The target is a cupin domain-containing protein from Nitrososphaerota.

Target sequence, whose residues carry no prefix: MGVKVWRWGSKEWKDVDEGIRRKVVATVEGCMIAVYEIKKGAKVPMHNHPEMQMGVIIEGKGMFRTGGGDVTLVKGDSYSLDSGEYHEFEALEDCIVVDLFIPAREDFKKEVKEPDLII

Starting antibody Fv, with heavy (H:) and light (L:) chains each numbered sequentially: VH: EVQLVESGGGLVQPGRSLTLSCGASGFTVRENIMHWVRQAPGKGLEWVSGITAYTGKTGYADSVKGRFIISRDNAKNSLYLHMRSLTAEDTALYYCAKTKYGYESSGGHFLYWGQGTLVTVSS VL: QSVLTQPPSVSAAPGQKVAISCSGSTSDLEIVAFSWYQQFPGTAPKLLLYDNNKRPSGIPDRFSGSKSGTSATLGITGLQTGDEAVYFCSTVDLKGGYILFGGGTKLTVL

Modelled complex:
């Protein structure tokens, strides 16, 4: 009952690789929100995971490479990746990307903290 | 601890059907990407089929496509391989395998394997 | 369809080092990672390396891996008689949706 709030300013960035950092913003039982900042030219290399993923490009331009083909995405575009789908993302410009994982990424759970506020 | 136990292998005539089972413990099958891999006697490894977590999308090697069906039973925490129209080329030890959780790379990296169940297709 | 080619066998003396190659047939393999498996007779394969060069818990650091273009290499130093086994490379064929294995390399320690 009410709203749980995770304040952006209270979350710490984790360096994932050169030019790539992630902030796990919020989680509930069935999903997790994470934000990636990916500098131009950096890649999240080809990988998969059991969790389904949806996302939106908040800033910049990037390319997904998958077994089903490649696609360029721009600010405002959304995407989804089914469980086990191999994907690579390359930032063609500096990118800010918001990802939703369904269910919550088990390997990221310790990166998120308790809500800052419950109203 | 993760354990995978295959069963259901045996001697079968060409053209017949057989169902293999893989009982899993230490993890939930529905929450993991699961695979069947086979090895003909004295030969190398061949990926046969996989099923994704949650949505349960399936994939098959060309050599078995249309003849084999992978499935799972969440209540029994088990994986199955339903094999139809068997030929001598299907003679192999069949492994159930599980990928690593929390991925950073492409490529199959099967951390957990069962001990296998032998299928012999012979007249 | 992509093919992974390994030499059928290699040999070296105890204490020496060896490299086992895995050559991919298509340029699509430039963007995928490789894994390696060790198999002793009568046992299931064991994951030895993943993500080209990462070791699962319990694998000693004398096992190493690398990738160059579409090819991968498994390196083993300080060879022991207990390393005598068959070694398989593996990756994914993204366009076909298949998991690929090389034909395997039998290591003999003499």

All structures and binding changes here are computed predictions for each variant, not measurements.

Step 1 changes H:serine 105 to tyrosine and L:leucine 94 to phenylalanine, and the variant is predicted to be affinity-enhancing. In CDR-H3, H:Ser105 only grazes the target, whereas the tyrosine packs against Val16, Val44 and Pro45. In CDR-L3, the phenylalanine keeps the leucine's contacts with Met46 and Tyr86 and adds Arg65 and Thr66. H:Glu104 gains salt bridges to Lys14 and Arg22 but approaches the like-charged Glu111, while H:Ser106 lets go of Met46 and Tyr86. Both rings plausibly bury more surface, though neither can be credited alone. The pair becomes the baseline.

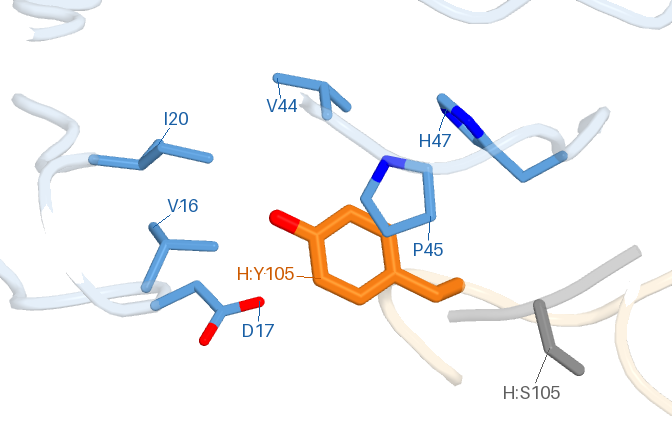
H:serine 105 (gray) to tyrosine (orange), with the old binder laid onto the new pose and target residues including Val16, Val44 and Pro45 in blue. The close-ups each come from a single predicted structure, whose polar contacts are dashed; a bond that most other predictions lack is treated as absent in the text.

Step 2 changes H:threonine 52 and H:tyrosine 105 both to lysine, and the predicted interaction suffers. H:Lys52 trades packing against Ser83 for a salt bridge to Glu85, while H:Lys105 finds no lasting contact. The H:Glu104 salt bridge to Lys14 gives way to one with Arg105. A charged side chain probably suits the nonpolar Val16, Val44 and Pro45 patch poorly, although either substitution could contribute. The baseline stands.

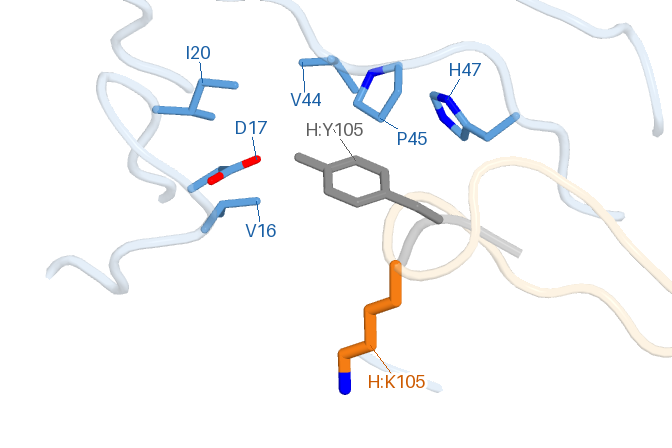
H:tyrosine 105 to lysine, with target Val16, Val44 and Pro45.

Step 3 changes H:glycine 102 to phenylalanine and H:serine 106 to isoleucine, which in the model renders the binder far less sticky. The glycine only brushes Asp107, and the serine His47 and Asn48. The variant cannot be placed reliably, so its contacts are unknown. Extra bulk may disturb the shape of CDR-H3, and neither substitution is kept.

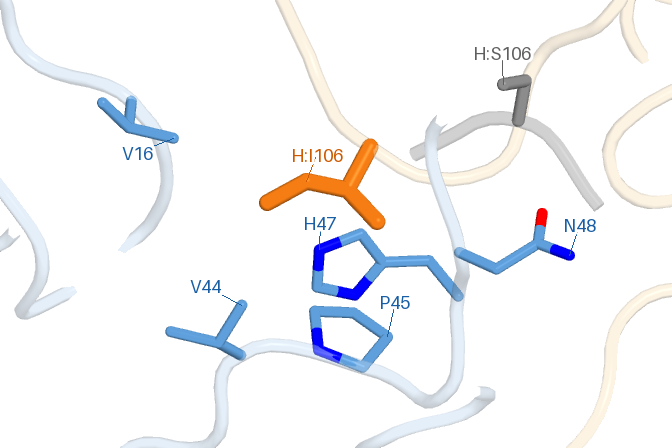
H:serine 106 to isoleucine, laid onto the baseline pose near target Pro45, His47 and Asn48.

Step 4 changes H:glycine 108 to serine and L:phenylalanine 94 to glycine. Computationally, this variant binds far less favorably than the baseline and is dropped. No dependable pose emerges. Glycine removes the ring that lies against Met46, Arg65, Thr66 and Tyr86, a likely cost, but replacing H:Gly108, which lightly touches Asn48 and Tyr86, may matter too.

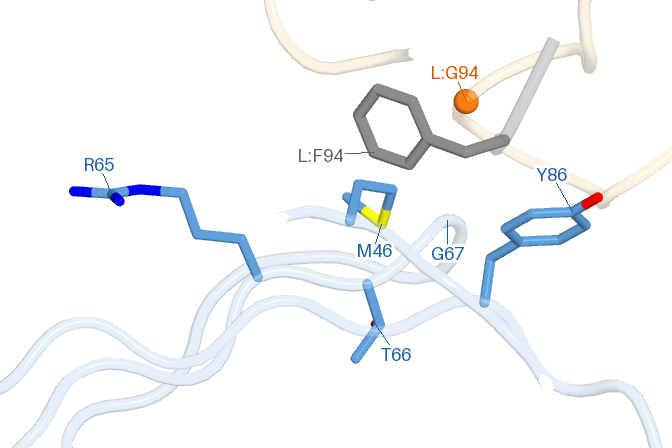
L:phenylalanine 94 to glycine, with target Met46, Arg65, Thr66 and Tyr86.

Step 5 changes L:isoleucine 31 to leucine; think of it as about neutral for predicted binding. The CDR-L1 isoleucine rests against Met46 and Arg65, while leucine only skims those residues and Glu88. Loosening this contact makes little difference, which suggests that it plays a supporting role. The baseline retains isoleucine.

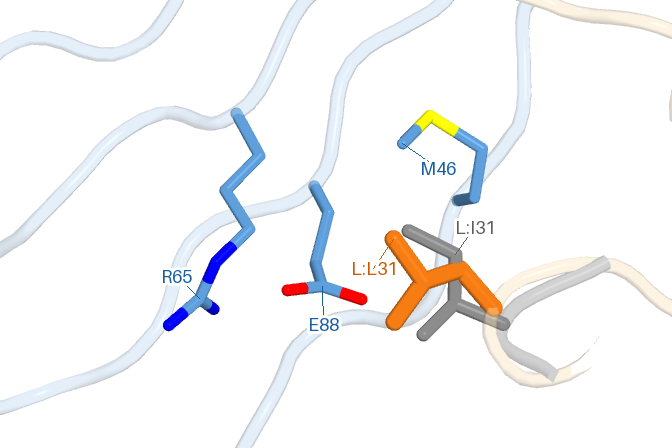
L:isoleucine 31 to leucine, with target Met46, Arg65 and Glu88.

Step 6 changes H:threonine 52 to glutamine and is predicted to weaken binding greatly. The threonine, in CDR-H2, sits against Ser83, and with glutamine the complex has no trustworthy arrangement. A short, branched side chain may fit best here. Length alone is an incomplete explanation, since the lysine variant of step 2 still finds a pose. Threonine stays.

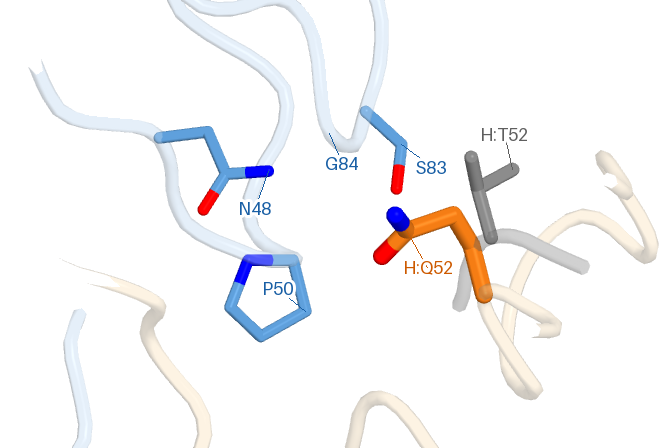
H:threonine 52 to glutamine, with target Asn48, Pro50, Ser83 and Gly84.

Step 7 changes H:glycine 102 to arginine and L:phenylalanine 94 to valine, a variant modelled as strongly affinity-lowering. Its position on the target is uncertain. Valine is hydrophobic but probably too short to cover the ring's footprint from Met46 to Thr66. Arginine might be expected to pair with nearby Asp107, yet it also removes glycine's backbone freedom. Both are set aside.

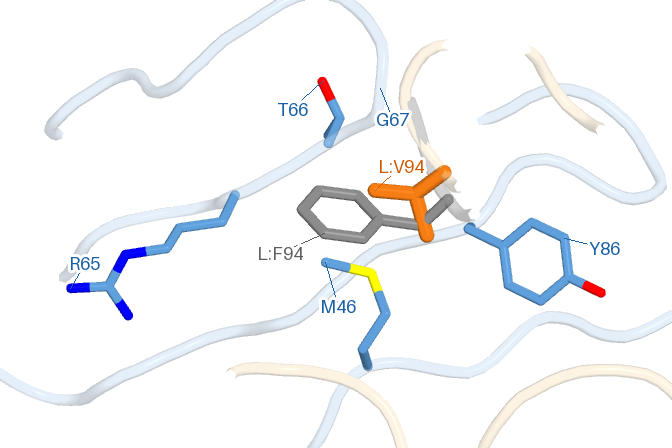
L:phenylalanine 94 to valine, with target Met46, Arg65, Thr66 and Tyr86.

Step 8 changes H:alanine 53 to leucine, and the computed interaction suffers badly. The alanine nestles against Pro50 while its backbone hydrogen-bonds to Ser83; the leucine variant yields no reliable pose. With the CDR-H2 backbone so close to the target, there is probably little comfortable room beyond a methyl group. Alanine remains.

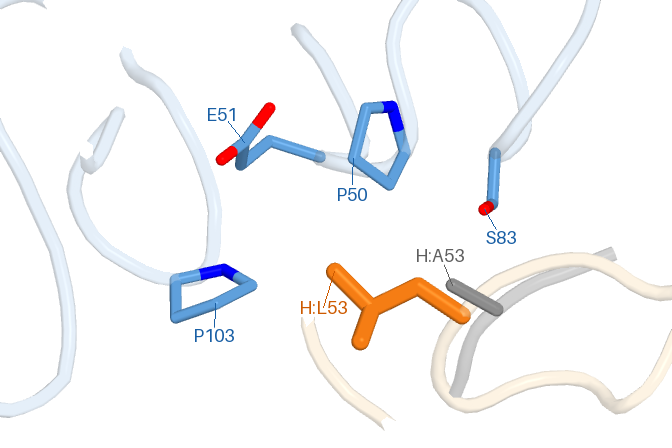
H:alanine 53 to leucine, with target Pro50, Glu51, Ser83 and Pro103.

Step 9 changes L:valine 92 to methionine and L:phenylalanine 94 to threonine, leaving the binder much less sticky in the prediction. Both original residues press against Tyr86, and the variant cannot be positioned with confidence. Lengthening one side chain while making the other small and polar may spoil the fit of CDR-L3 around that ring. The baseline is unchanged.

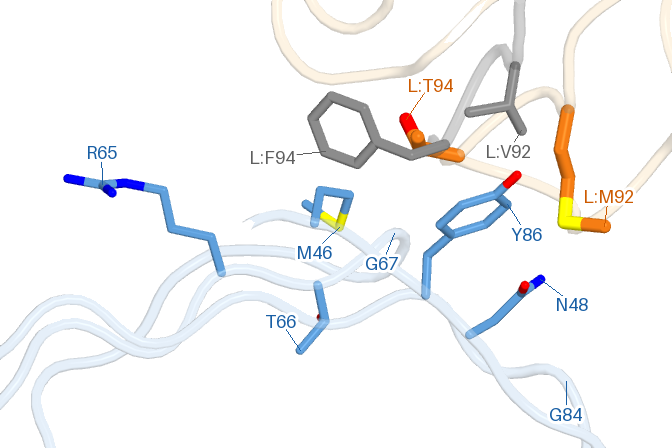
L:valine 92 to methionine and L:phenylalanine 94 to threonine, with target Met46, Arg65 and Tyr86.

Step 10 changes H:glycine 107 to leucine, and computationally the variant binds more favorably than the baseline. Where glycine scarcely reaches Asn48 and Tyr86, leucine packs against Met46, His47 and Tyr86. Elsewhere, H:Tyr101 shifts its hydrogen bond and packing from Glu51 to Asn48 and stops packing against Glu106, and H:Thr55 settles against Asp82. This lone substitution earns the credit, most likely by filling space beside the methionine and aromatic rings. It joins the baseline.

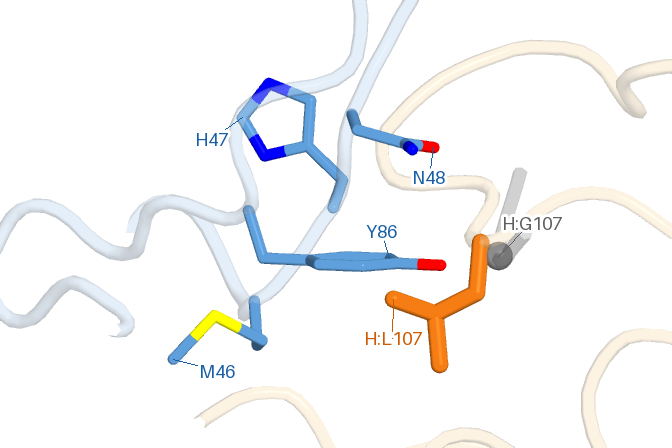
H:glycine 107 to leucine, with target Met46, His47, Asn48 and Tyr86.

Step 11 changes H:threonine 99 to arginine and H:histidine 109 to tyrosine; think of the pair as an upgrade to predicted binding. Neither CDR-H3 position holds a steady target contact before or after. The H:Glu104 backbone gains hydrogen bonds to Arg105 and Asp107, while L:Val32 loses its packing against Met46. An indirect effect on loop shape is possible, but the contacts do not establish the cause. Both substitutions enter the baseline.

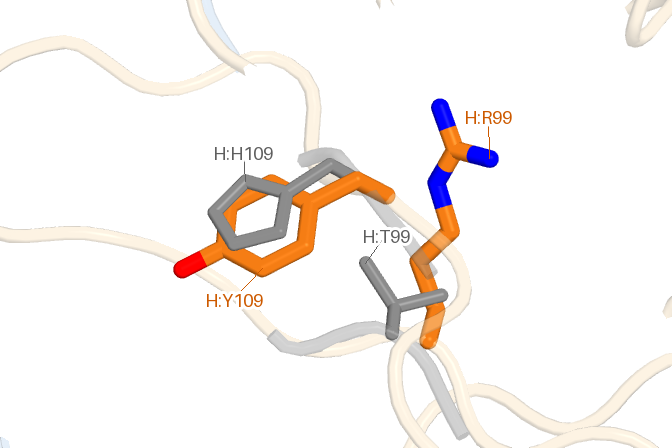
H:threonine 99 to arginine and H:histidine 109 to tyrosine, with no target residue near enough to draw.

Step 12 changes H:tyrosine 54 to arginine and H:tyrosine 105 to asparagine, and is predicted to weaken binding. H:Tyr54 lies against Pro50 and Pro103, whereas arginine merely grazes Ile102 and Pro103. H:Asn105 hydrogen-bonds to Tyr36, His47 and Arg105 but gives up Val16 and Pro45. Aromatic rings pack well against proline, and the new polar bonds, which must compete with water, apparently do not repay the combined losses. Both tyrosines stay.

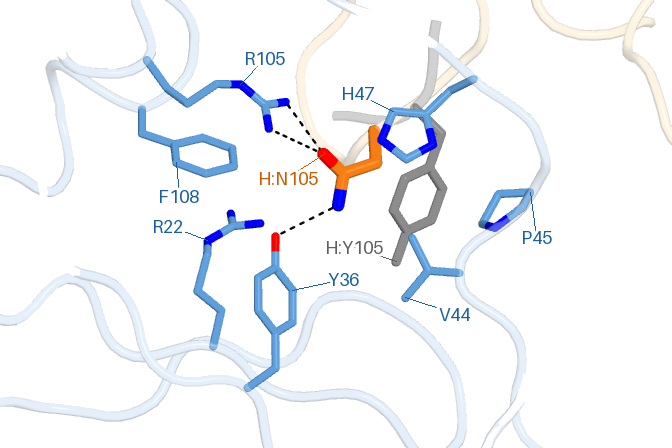
H:tyrosine 105 to asparagine, with target Tyr36, Val44, His47 and Arg105.

Step 13 changes H:tyrosine 101 to tryptophan and L:isoleucine 99 to phenylalanine, which the prediction marks as affinity-lowering. Tryptophan preserves the contacts with Asn48, His49 and Pro50 and adds a hydrogen bond to the Asn48 backbone. L:Phe99, like the isoleucine, hardly meets Tyr86. Although H:Arg99 gains a hydrogen bond to Tyr86, H:Ala53 and H:Tyr54 come off Pro50 and H:Thr55 loses its bond to Asp82. The added bulk may displace CDR-H2, and the pair is not kept.

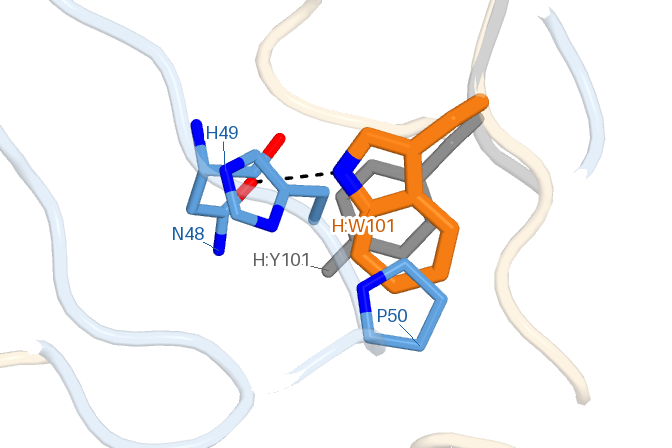
H:tyrosine 101 to tryptophan, with target Asn48, His49 and Pro50.

Step 14 changes H:alanine 53 to glutamine and H:leucine 107 to phenylalanine, and the modelled interaction suffers severely. Both new residues keep their predecessors' contacts, and glutamine also reaches Pro103. However, H:Tyr54 loses Pro50 and H:Thr55 loses Asp82. Crowding by H:Gln53 would agree with step 8, though the phenylalanine's share cannot be separated. The baseline holds.

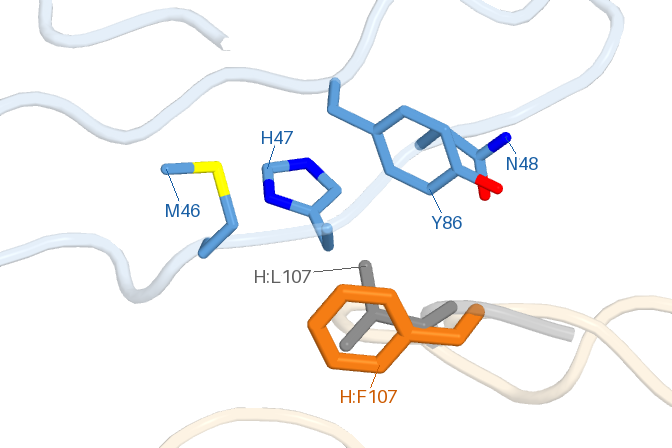
H:leucine 107 to phenylalanine, with target Met46, His47 and Tyr86.

Step 15 changes H:serine 106 to glutamate and H:glycine 108 to threonine, which is predicted to make the binder far less sticky. H:Glu106 retains the backbone hydrogen bond with Asn48, and H:Thr108 forms a bond to Tyr86 that glycine lacks. Meanwhile H:Tyr101 swings from Asn48 back to Glu51, and H:Tyr103 stops packing against Asp107. The loop seems to accommodate the new side chains at its neighbors' expense, and neither is carried forward.

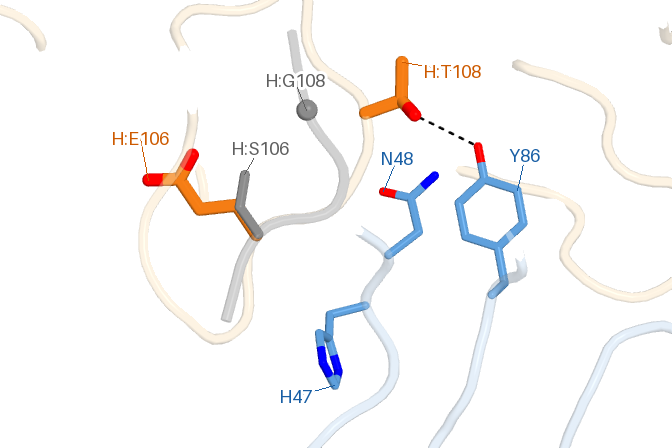
H:serine 106 to glutamate and H:glycine 108 to threonine, with target His47, Asn48 and Tyr86.

Step 16 changes H:tyrosine 103 to asparagine and H:leucine 107 to isoleucine. Its computed binding compares unfavorably with the baseline, which stays in place. H:Tyr103 packs against Asp107 and hydrogen-bonds to Glu111, while the shorter asparagine only brushes Asp107. Isoleucine keeps His47 and Tyr86 but misses Met46. Reduced reach at either position could account for the decline.

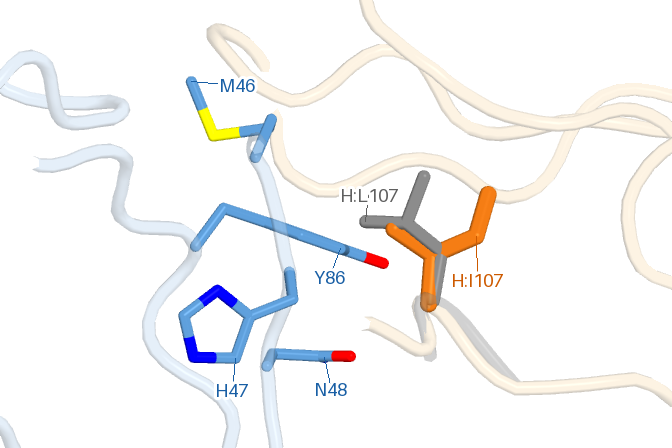
H:leucine 107 to isoleucine, with target Met46, His47 and Tyr86.

Step 17 changes H:glutamate 104 to aspartate and H:glycine 108 to glutamine; think of this as a large downgrade to predicted binding. Aspartate keeps the Arg22 salt bridge and the backbone hydrogen bonds and escapes Glu111, but no longer packs against Val16. H:Gln108 packs against Tyr86 and hydrogen-bonds to it, while H:Thr55 loses Asp82 and H:Tyr101 its bond to Asn48. As in step 15, replacing H:Gly108 may unsettle the loop, although its effect is not isolated. Neither substitution is adopted.

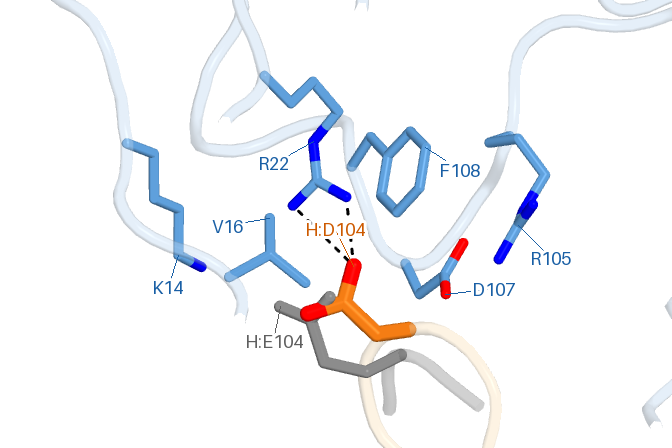
H:glutamate 104 to aspartate, with target Val16, Arg22, Arg105 and Asp107.

The best design is the baseline from step 11, predicted to bind far better than the start. It carries H:Arg99, H:Tyr105, H:Leu107, H:Tyr109 and L:Phe94.

Its sequence: VH: EVQLVESGGGLVQPGRSLTLSCGASGFTVRENIMHWVRQAPGKGLEWVSGITAYTGKTGYADSVKGRFIISRDNAKNSLYLHMRSLTAEDTALYYCAKRKYGYEYSLGYFLYWGQGTLVTVSS VL: QSVLTQPPSVSAAPGQKVAISCSGSTSDLEIVAFSWYQQFPGTAPKLLLYDNNKRPSGIPDRFSGSKSGTSATLGITGLQTGDEAVYFCSTVDFKGGYILFGGGTKLTVL

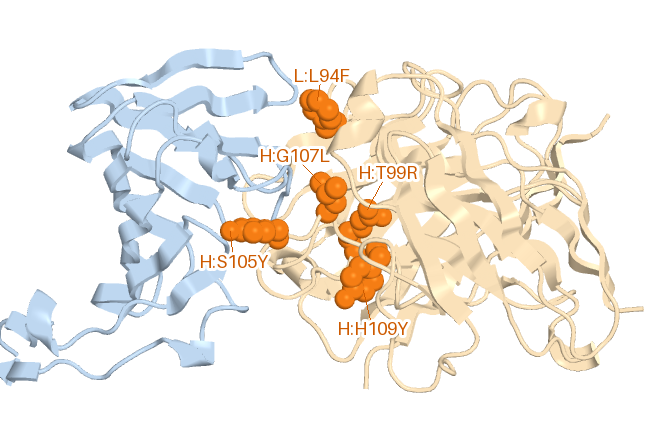
The whole final complex, with the target pale blue, the binder pale orange and side chains that differ from the start as orange spheres.

Against this target, the predictions favor well-fitted hydrophobic cover of two patches. Val16, Val44 and Pro45 suit an aromatic ring, supplied by H:Tyr105. Met46 and Tyr86 suit H:Leu107 and L:Phe94, supported by L:Val92 and the more tolerant L:Ile31. Only the leucine's benefit is shown in isolation, but every variant that shrinks L:Phe94 fares far worse.

Around Pro50 and Ser83, the predictions favor compact H:Thr52 and H:Ala53, with the rings of H:Tyr54 and H:Tyr101 against the proline. Polar contacts complete the interface: acidic H:Glu104 with Arg22, H:Tyr103 with Glu111, H:Thr55 with Asp82, and both H:Tyr101 and the H:Ser106 backbone with Asn48. H:Arg99 and H:Tyr109 are favored as a pair despite lacking steady target contacts.

The predictions argue against enlarging H:Thr52 or H:Ala53, and against trading the contacting aromatics for small or charged residues. They also favor leaving H:Gly102 and H:Gly108 alone, though that evidence comes only from paired substitutions. An added hydrogen bond or salt bridge is a poor guide by itself, since several variants gain one, lose established packing and are predicted to bind more weakly.